Nanobody variants against a Sphingobium DUF6894 protein

The surface this nanobody covers on its target, a DUF6894 domain-containing protein from Sphingobium, is built from helix, strand and loop. Phenylalanines from helix and strands form a hydrophobic patch, bordered by an acidic loop and by a histidine and a glutamate near a helix end.

Target sequence: MRICVARYFFNMQSEPDLDGTEFDSDKDAKCAAVQFAGSLLAHEPGLISASDSWRLEVADEGGTIIYALTVAANDVPPGRPSFAT

The starting binder, a 121-residue VHH: EVQLVESGGGLVQPGGSLRLSCAASGFTFSVYNMAWYRQAPGKGRELVAGIRVFGGTKYADSVKGRFTISRDNAKNTLYLQMNSLRPEDTAVYYCAATRSFSLSESFVDHWGQGTLVTVSS

A model of the two together, with the target as the first chain:
């Protein structure tokens, strides 16, 4: 059952979403965020190698952040041998 | 390298129609939000229409009901169907691609070179 169409804002890093996208629910907006993030990372892996982390925020029309995705990757420092040297 | 190549511009009479195409290459088209911008002589560049990866569309008020933006991810192509053309639609039309969900010009990652549309009797 549909309650209300609402507008959600998908802010990627420091690039705010000024227009928003309508979804039937918070759940649908969060699902869209996850699907987009997965597809973007699969097709543009350089996003991670260009920075330590990548972040996507979902905000409602009132400006409240209701969901955030953070993907982080770091090199492991050298000097951890798998056996004694 | 990244390319956005517009086509379909030309001279058309008022009330006529044109279909613009934008062929994309060198990046993963399906994960980019896409837009058409236009710049008339002596004026700033303005958003005409946008289409998001989620399928939502946005139109400038001046073109609502007359223009239709669409995309074909299988063909890496963005389209703009322009109907009921007016002299004030005369401009260079630019294809634009952005990872940002803002359709603001400042967040455009890739621009086309533009195609001229002239609406004149």
């Amino acid at each position: 059952m549909r309650i209300c169409v609402a507008r959600y804002f998908f802010n990627m890093q420091s690039e705010p979403d000024l227009d928003g996208t309508e979804f039937d629910s918070d759940k649908d907006a969060k699902c869209a965020a996850v699907q987009f993030a997965g597809s973007l990372l699969a097709h543009e892996p350089g996003l991670i190698s260009a920075s330590d982390s990548w972040r996507l925020e979902v905000a409602d029309e009132g400006g409240t952040i209701i969901y955030a995705l953070t993907v982080a990757a770091n090199d492991v420092p050298p000097g951890r041998p798998s056996f004694a040297t | 390298e990244v390319q956005l190549v517009e086509s379909g511009g030309g001279l058309v009479q008022p009330g006529g129609s044109l279909r613009l195409s934008c062929a994309a290459s060198g990046f993963t088209f399906s994960v980019y939000n896409m837009a058409w911008y236009r710049q008339a002589p002596g004026k700033g560049r303005e958003l005409v229409a946008g289409i998001r990866v989620f399928g939502g569309t946005k139109y400038a008020d001046s073109v609502k009901g007359r223009f239709t933006i669409s995309r074909d991810n299988a063909k890496n192509t963005l389209y703009l169907q322009m109907n009921s053309l007016r002299p004030e639609d005369t401009a260079v039309y630019y294809c634009a691609a952005t990872r940002s969900f803002s359709l603001s010009e400042s967040f455009v990652d890739h621009w086309g070179q533009g195609t001229l549309v002239t609406v004149s009797s």

None of these binders was made or assayed, so all structures and binding effects are predictions. Numbering runs sequentially along each chain and follows no antibody scheme. Each variant is built on and compared with the best design so far, called the template.

1. Arg52Asn changes a CDR2 arginine that forms a salt bridge with target Asp17 and hydrogen bonds to target Thr21 and the Gly20 backbone. With this edit applied, predicted binding is greatly enhanced, and the variant becomes the template. Asn52 keeps only the bond to Thr21. The lost contacts do not explain a gain, but a compact polar residue may fit here with less strain than a long, flexible one.

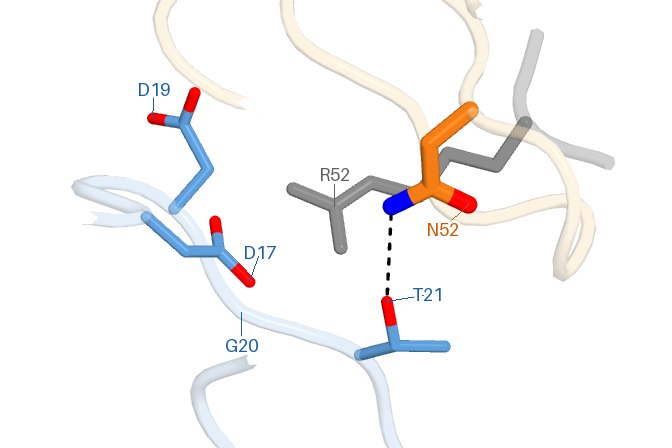
Arg52Asn near target Asp17, Asp19, Gly20 and Thr21, with the old side chain gray, the new one orange and target residues blue. The close-ups each come from a single predicted structure, whose polar contacts are dashed; the text counts only contacts that most of the models share.

2. Val53Glu puts an acid in place of a CDR2 valine that rests on target Phe36. In this binder, the edit sharply reduces predicted binding, so valine stays. The variant cannot be placed on the target reliably. A carboxylate would probably have to shed water against the aromatic ring with nothing to compensate.

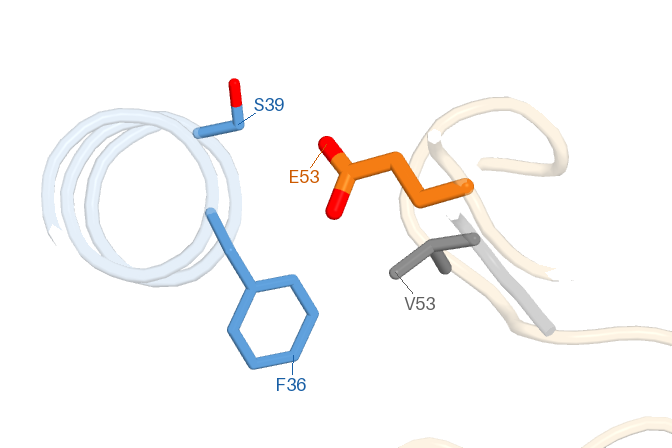
Val53Glu with target Phe36 and Ser39.

3. Tyr32Arg replaces a CDR1 tyrosine that hydrogen bonds to target Glu44. The variant is predicted to bind about as well as the template and is not kept. Arg32 makes a salt bridge with the same glutamate, which suggests that a charge pair here is worth little more than the neutral bond.

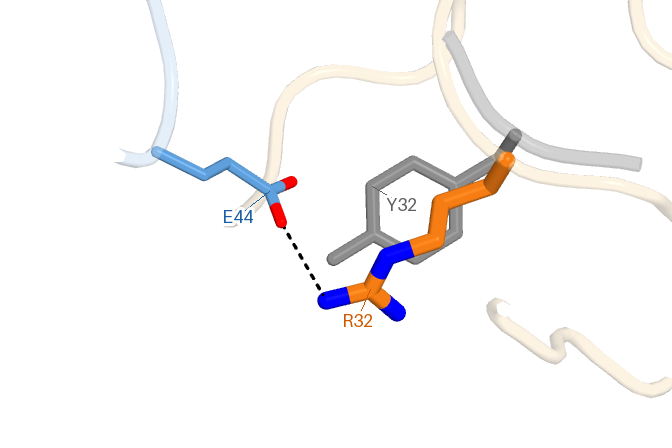
Tyr32Arg with target Glu44.

4. Phe54Leu alters a CDR2 ring that lies against target Phe10, Thr21, Phe23, Ala32 and Phe36. Modelled binding after this edit is on par with that of the template, which keeps Phe54. Leucine still reaches Phe10, Thr21 and Ala32. Elsewhere, binder Ser102 gains hydrogen bonds to the target backbone at Pro16 and Leu18, while binder Tyr32 loses its bond to Glu44 and binder Phe107 leaves Glu15. A smaller hydrophobe seems adequate, though these shifts may hide a cost.

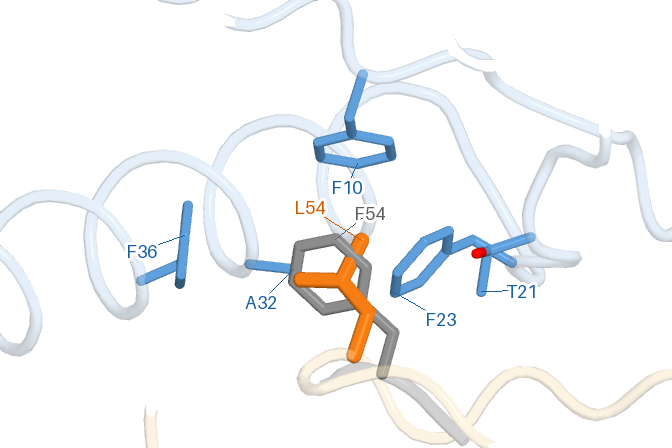
Phe54Leu among target Phe10, Thr21, Phe23, Ala32 and Phe36.

5. Ser30Arg/Phe107Tyr changes a CDR1 serine with no lasting target contact and a CDR3 ring that leans on target Glu15. With these edits, the binder likely ranks alongside the template, and neither is carried forward. Arg30 reaches target His43 and Tyr107 stays on Glu15, while binder Tyr32 loses its bond to Glu44. The edits may each be neutral or may offset one another.

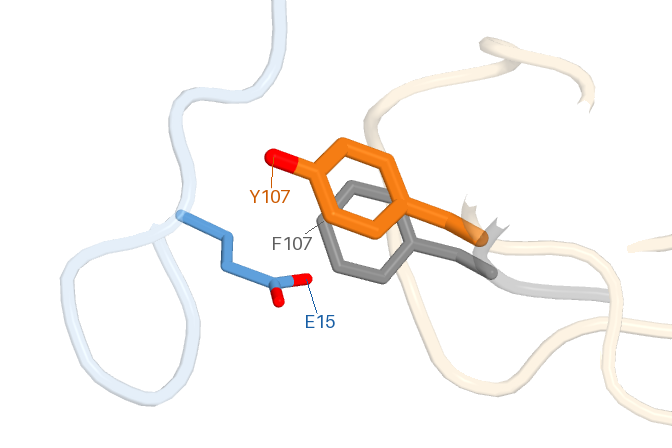
Phe107Tyr with target Glu15.

6. Thr28Glu/Tyr32Val edits CDR1, where the threonine touches target His43 and the tyrosine bonds to target Glu44. The variant's predicted binding outperforms the template's, and both edits are carried forward. Glu28 stays against His43 and adds a hydrogen bond to it, whereas Val32 has no stable target partner. The gain could come from the glutamate, from removing the bulky tyrosine, or from both.

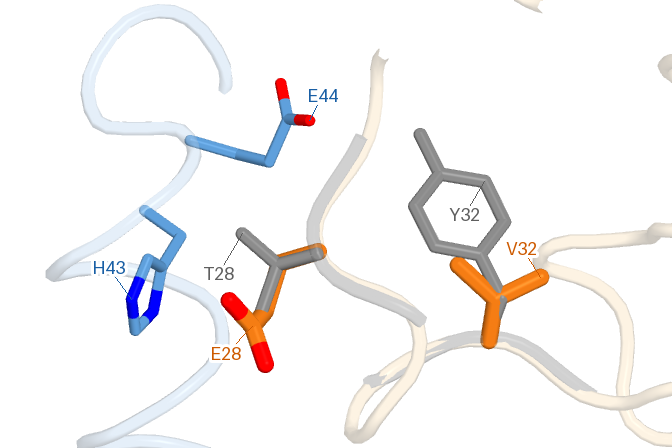
Thr28Glu/Tyr32Val with target His43 and Glu44.

7. Phe101Asp replaces a CDR3 ring that contacts target Phe10, Asp17 and Phe36. With this edit applied, binding is expected to fall steeply, and the template stands. No dependable binding geometry emerges. The likely trouble is that aspartate both removes aromatic packing and brings a negative charge up to the target's acidic loop.

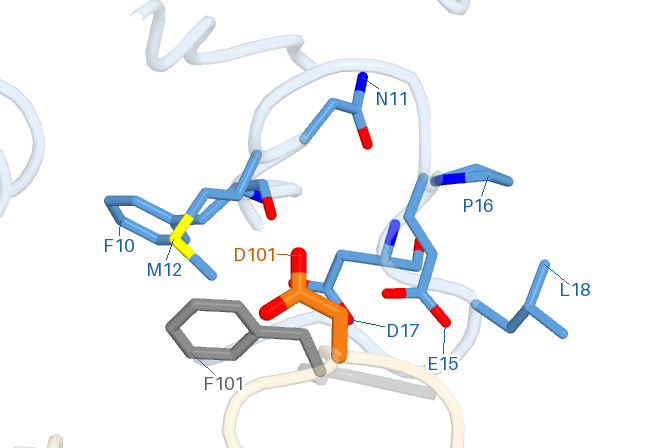
Phe101Asp laid onto the earlier design's pose, with target Phe10, Met12, Glu15, Asp17 and their neighbors.

8. Glu28Tyr swaps out the glutamate that touches and hydrogen bonds to target His43. In this binder, the edit leaves computed binding essentially unaltered, so Glu28 remains. Tyr28 lies against the histidine without the hydrogen bond. Either that bond matters little or the ring's broader surface makes up for it.

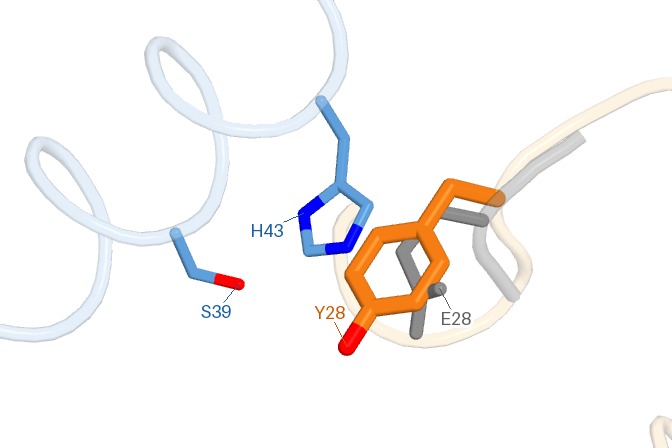
Glu28Tyr with target Ser39 and His43.

9. Phe101Val/Leu103Lys changes the CDR3 ring on target Phe10, Asp17 and Phe36, along with a leucine that grazes target Asp19. The variant is predicted to bind far worse and is dropped. The binder shifts position, with Val101 touching Asp19 and making a backbone hydrogen bond to it, and Lys103 meeting target Leu18. Binder Val31 and Ser100 gain contacts, but the Glu28 bond to target His43 is lost, as is the packing of Phe54 on target Phe23 and of Lys58 on Asp19. Losing the ring plausibly unseats the binder, although the lysine may contribute.

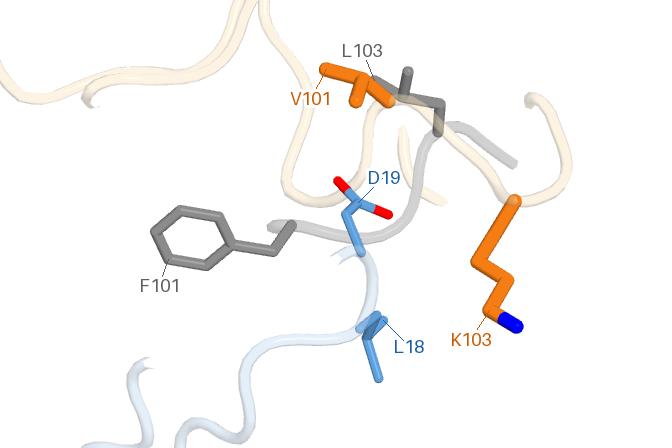
Phe101Val/Leu103Lys with target Leu18 and Asp19, the old binder laid onto the new pose.

10. Val31Glu/Val53Ile changes the CDR1 valine against target Ser39 and Leu40 and the CDR2 valine against target Phe36. Predicted binding after these edits is far worse than that of the template, which keeps both valines. The model finds no convincing placement. A charge against this largely nonpolar helix face is a likely cause, but crowding by isoleucine cannot be excluded.

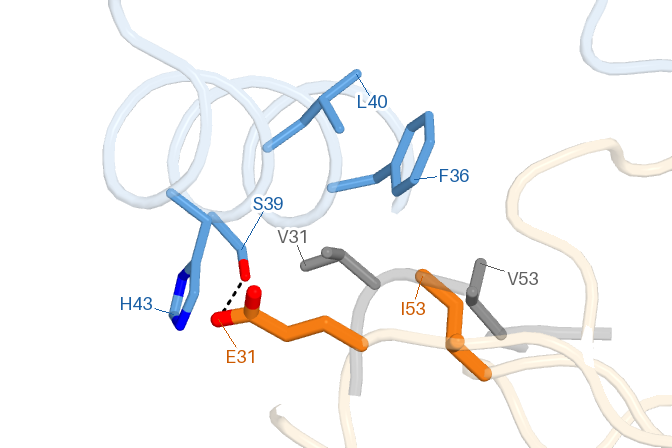
Val31Glu/Val53Ile with target Phe36, Ser39, Leu40 and His43.

11. Ser102Asn lengthens a CDR3 serine that only brushes target Pro16 and Leu18. With this edit, the binder is predicted to rank above the template, and it takes over that role. Asn102 hydrogen bonds to the Pro16 backbone, while binder Glu28 loses its bond to His43. The longer amide probably reaches the backbone carbonyl more readily than serine does in this template.

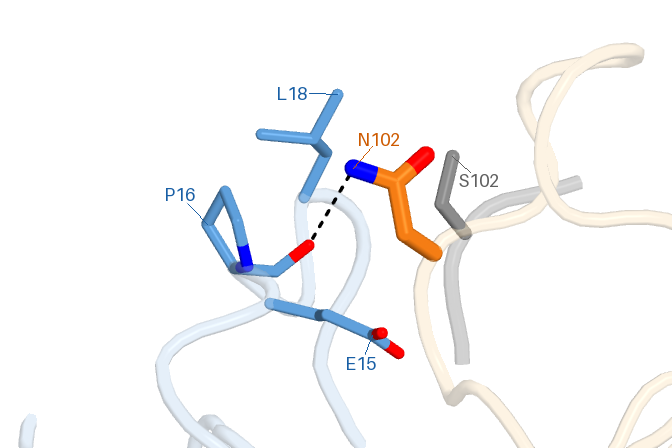
Ser102Asn with target Glu15, Pro16 and Leu18.

12. Asn33Ala/Phe107Gly trims a CDR1 asparagine with no persistent target contact and removes the ring lying on target Glu15. The variant underperforms the template in predicted binding and is set aside. Neither new residue holds a contact with the target. Binder Asn102 moves its hydrogen bond from Pro16 to Glu15, and binder Phe54 picks up Thr21. Lost packing and a floppier CDR3 could explain the decline, though Asn33 may also support the binder's loops.

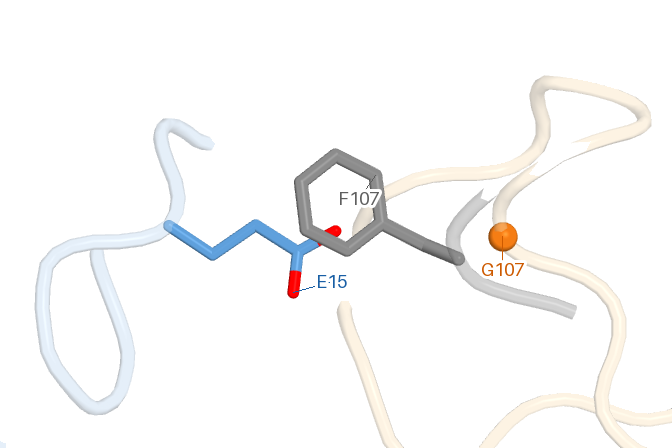
Phe107Gly with target Glu15.

13. Arg99Phe/Phe101Val replaces a CDR3 arginine salt-bridged to target Glu44 and the ring on target Phe10, Asp17 and Phe36. With these edits applied, modelled binding is greatly reduced, and neither is kept. Phe99 hardly reaches Glu44. Val101 sits against target Met12, Glu15 and Asp17, with a backbone hydrogen bond to Glu15, but misses both target rings. Binder Val31 and Phe54 gain contacts while Phe107 loses its own. The result fits a need for a ring at position 101, although the lost salt bridge may share the blame.

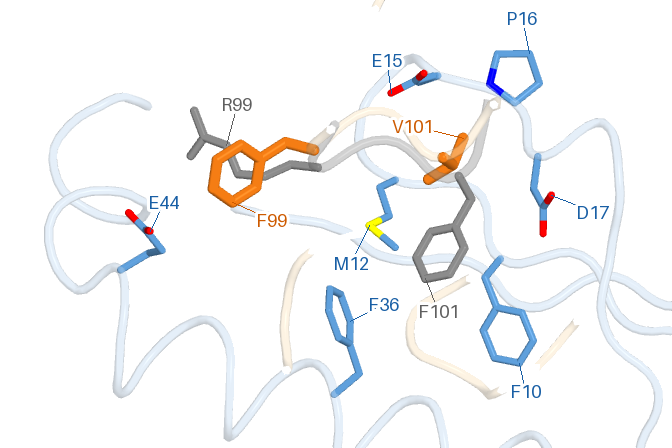
Arg99Phe/Phe101Val with target residues including Phe10, Met12, Glu15, Asp17, Phe36 and Glu44.

14. Lys58Asn/Asn102Leu changes the CDR2 lysine paired with target Asp19 and the asparagine bonded to the backbone of target Pro16. In this binder, the pair strongly reduces predicted binding, so the template is unchanged. Asn58 touches Asp19 without a salt bridge, Leu102 lies across target Glu15, Pro16 and Leu18, and binder Phe107 comes off Glu15. Nonpolar contact seems a poor substitute for polar pairing on this loop, but the two edits cannot be weighed separately.

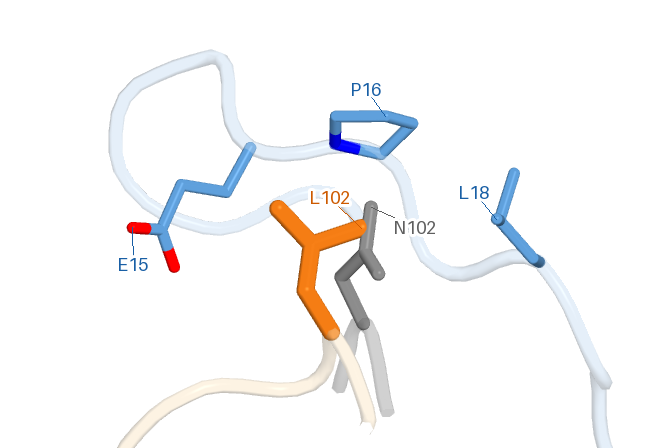
Asn102Leu with target Glu15, Pro16 and Leu18.

15. Leu103Val shortens the CDR3 leucine that skims target Asp19. The variant is predicted to bind worse, and leucine stays. Val103 makes the same marginal contact, so the contacts do not explain the result. A beta-branched residue might disturb the shape of CDR3.

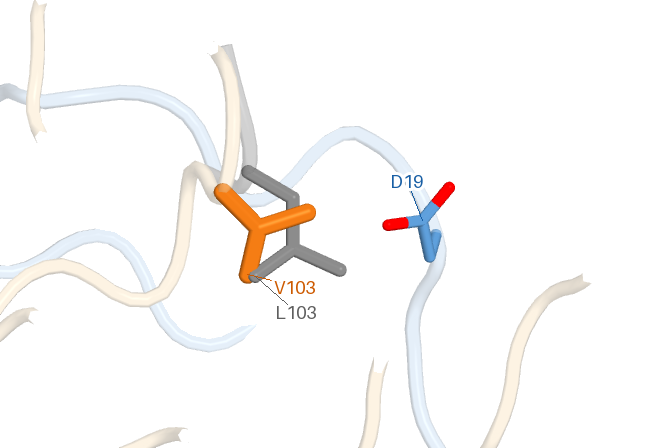
Leu103Val with target Asp19.

16. Glu28Arg/Asn52Gly replaces the glutamate resting on target His43 and the asparagine bonded to target Thr21. The variant's computed binding falls far short of the template's, and it is discarded. No trustworthy complex is predicted. Glycine removes the hydrogen-bonding side chain and may loosen CDR2, while arginine may suit the histidine poorly. Either could be responsible.

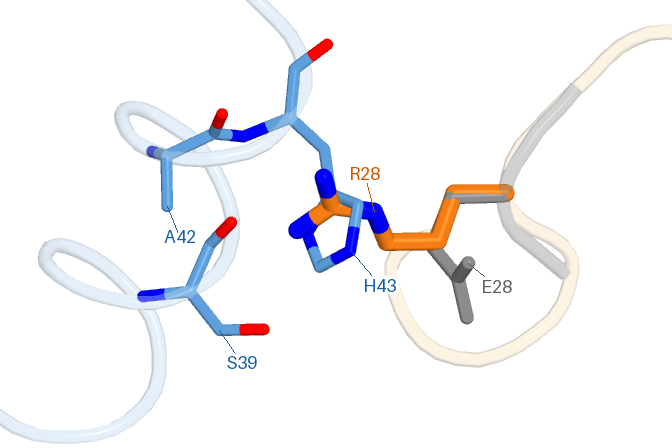
Glu28Arg laid onto the earlier design's pose, with target Ser39, Ala42 and His43.

The best design overall carries Thr28Glu/Tyr32Val/Arg52Asn/Ser102Asn and is predicted to bind far better than the start, with a confidently modelled interface.

Its sequence: EVQLVESGGGLVQPGGSLRLSCAASGFEFSVVNMAWYRQAPGKGRELVAGINVFGGTKYADSVKGRFTISRDNAKNTLYLQMNSLRPEDTAVYYCAATRSFNLSESFVDHWGQGTLVTVSS

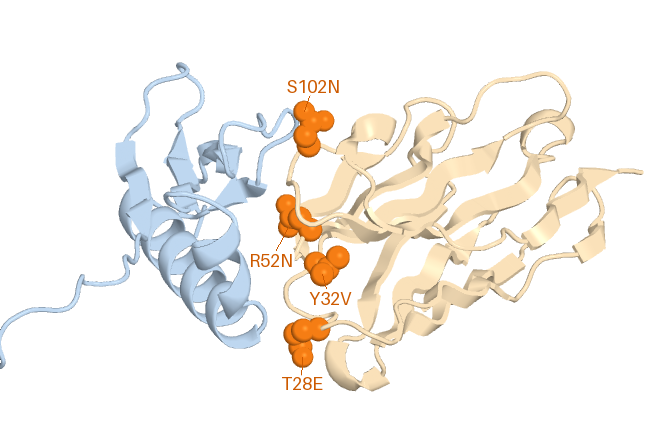
The whole final complex, with the target pale blue, the binder pale orange and side chains that differ from the start as orange spheres.

Against this target, the predictions favor a hydrophobic center with well-fitted polar residues around it. Binder Phe101 and Phe54 cover target Phe10 and Phe36, with Val53 and Val31 along the helix. Every variant lacking Phe101 ranks far lower, whereas position 54 also accepts leucine.

Along the acidic loop and adjoining strand, the predictions favor asparagine at binder position 52 for target Thr21 and at 102 for the target Pro16 backbone, plus leucine at 103. They also support keeping an aromatic residue at 107 and the salt bridges from binder Lys58 to target Asp19 and from binder Arg99 to target Glu44, though that evidence comes from paired edits. Binder positions 28 and 32 look more permissive, with glutamate or tyrosine serving at 28.

The changes to avoid, by these predictions, are acids facing the hydrophobic patch and, less certainly, glycine in place of a contacting side chain. An extra salt bridge is no guarantee of better predicted binding, since arginine adds nothing at binder position 32 and ranks far below asparagine at 52.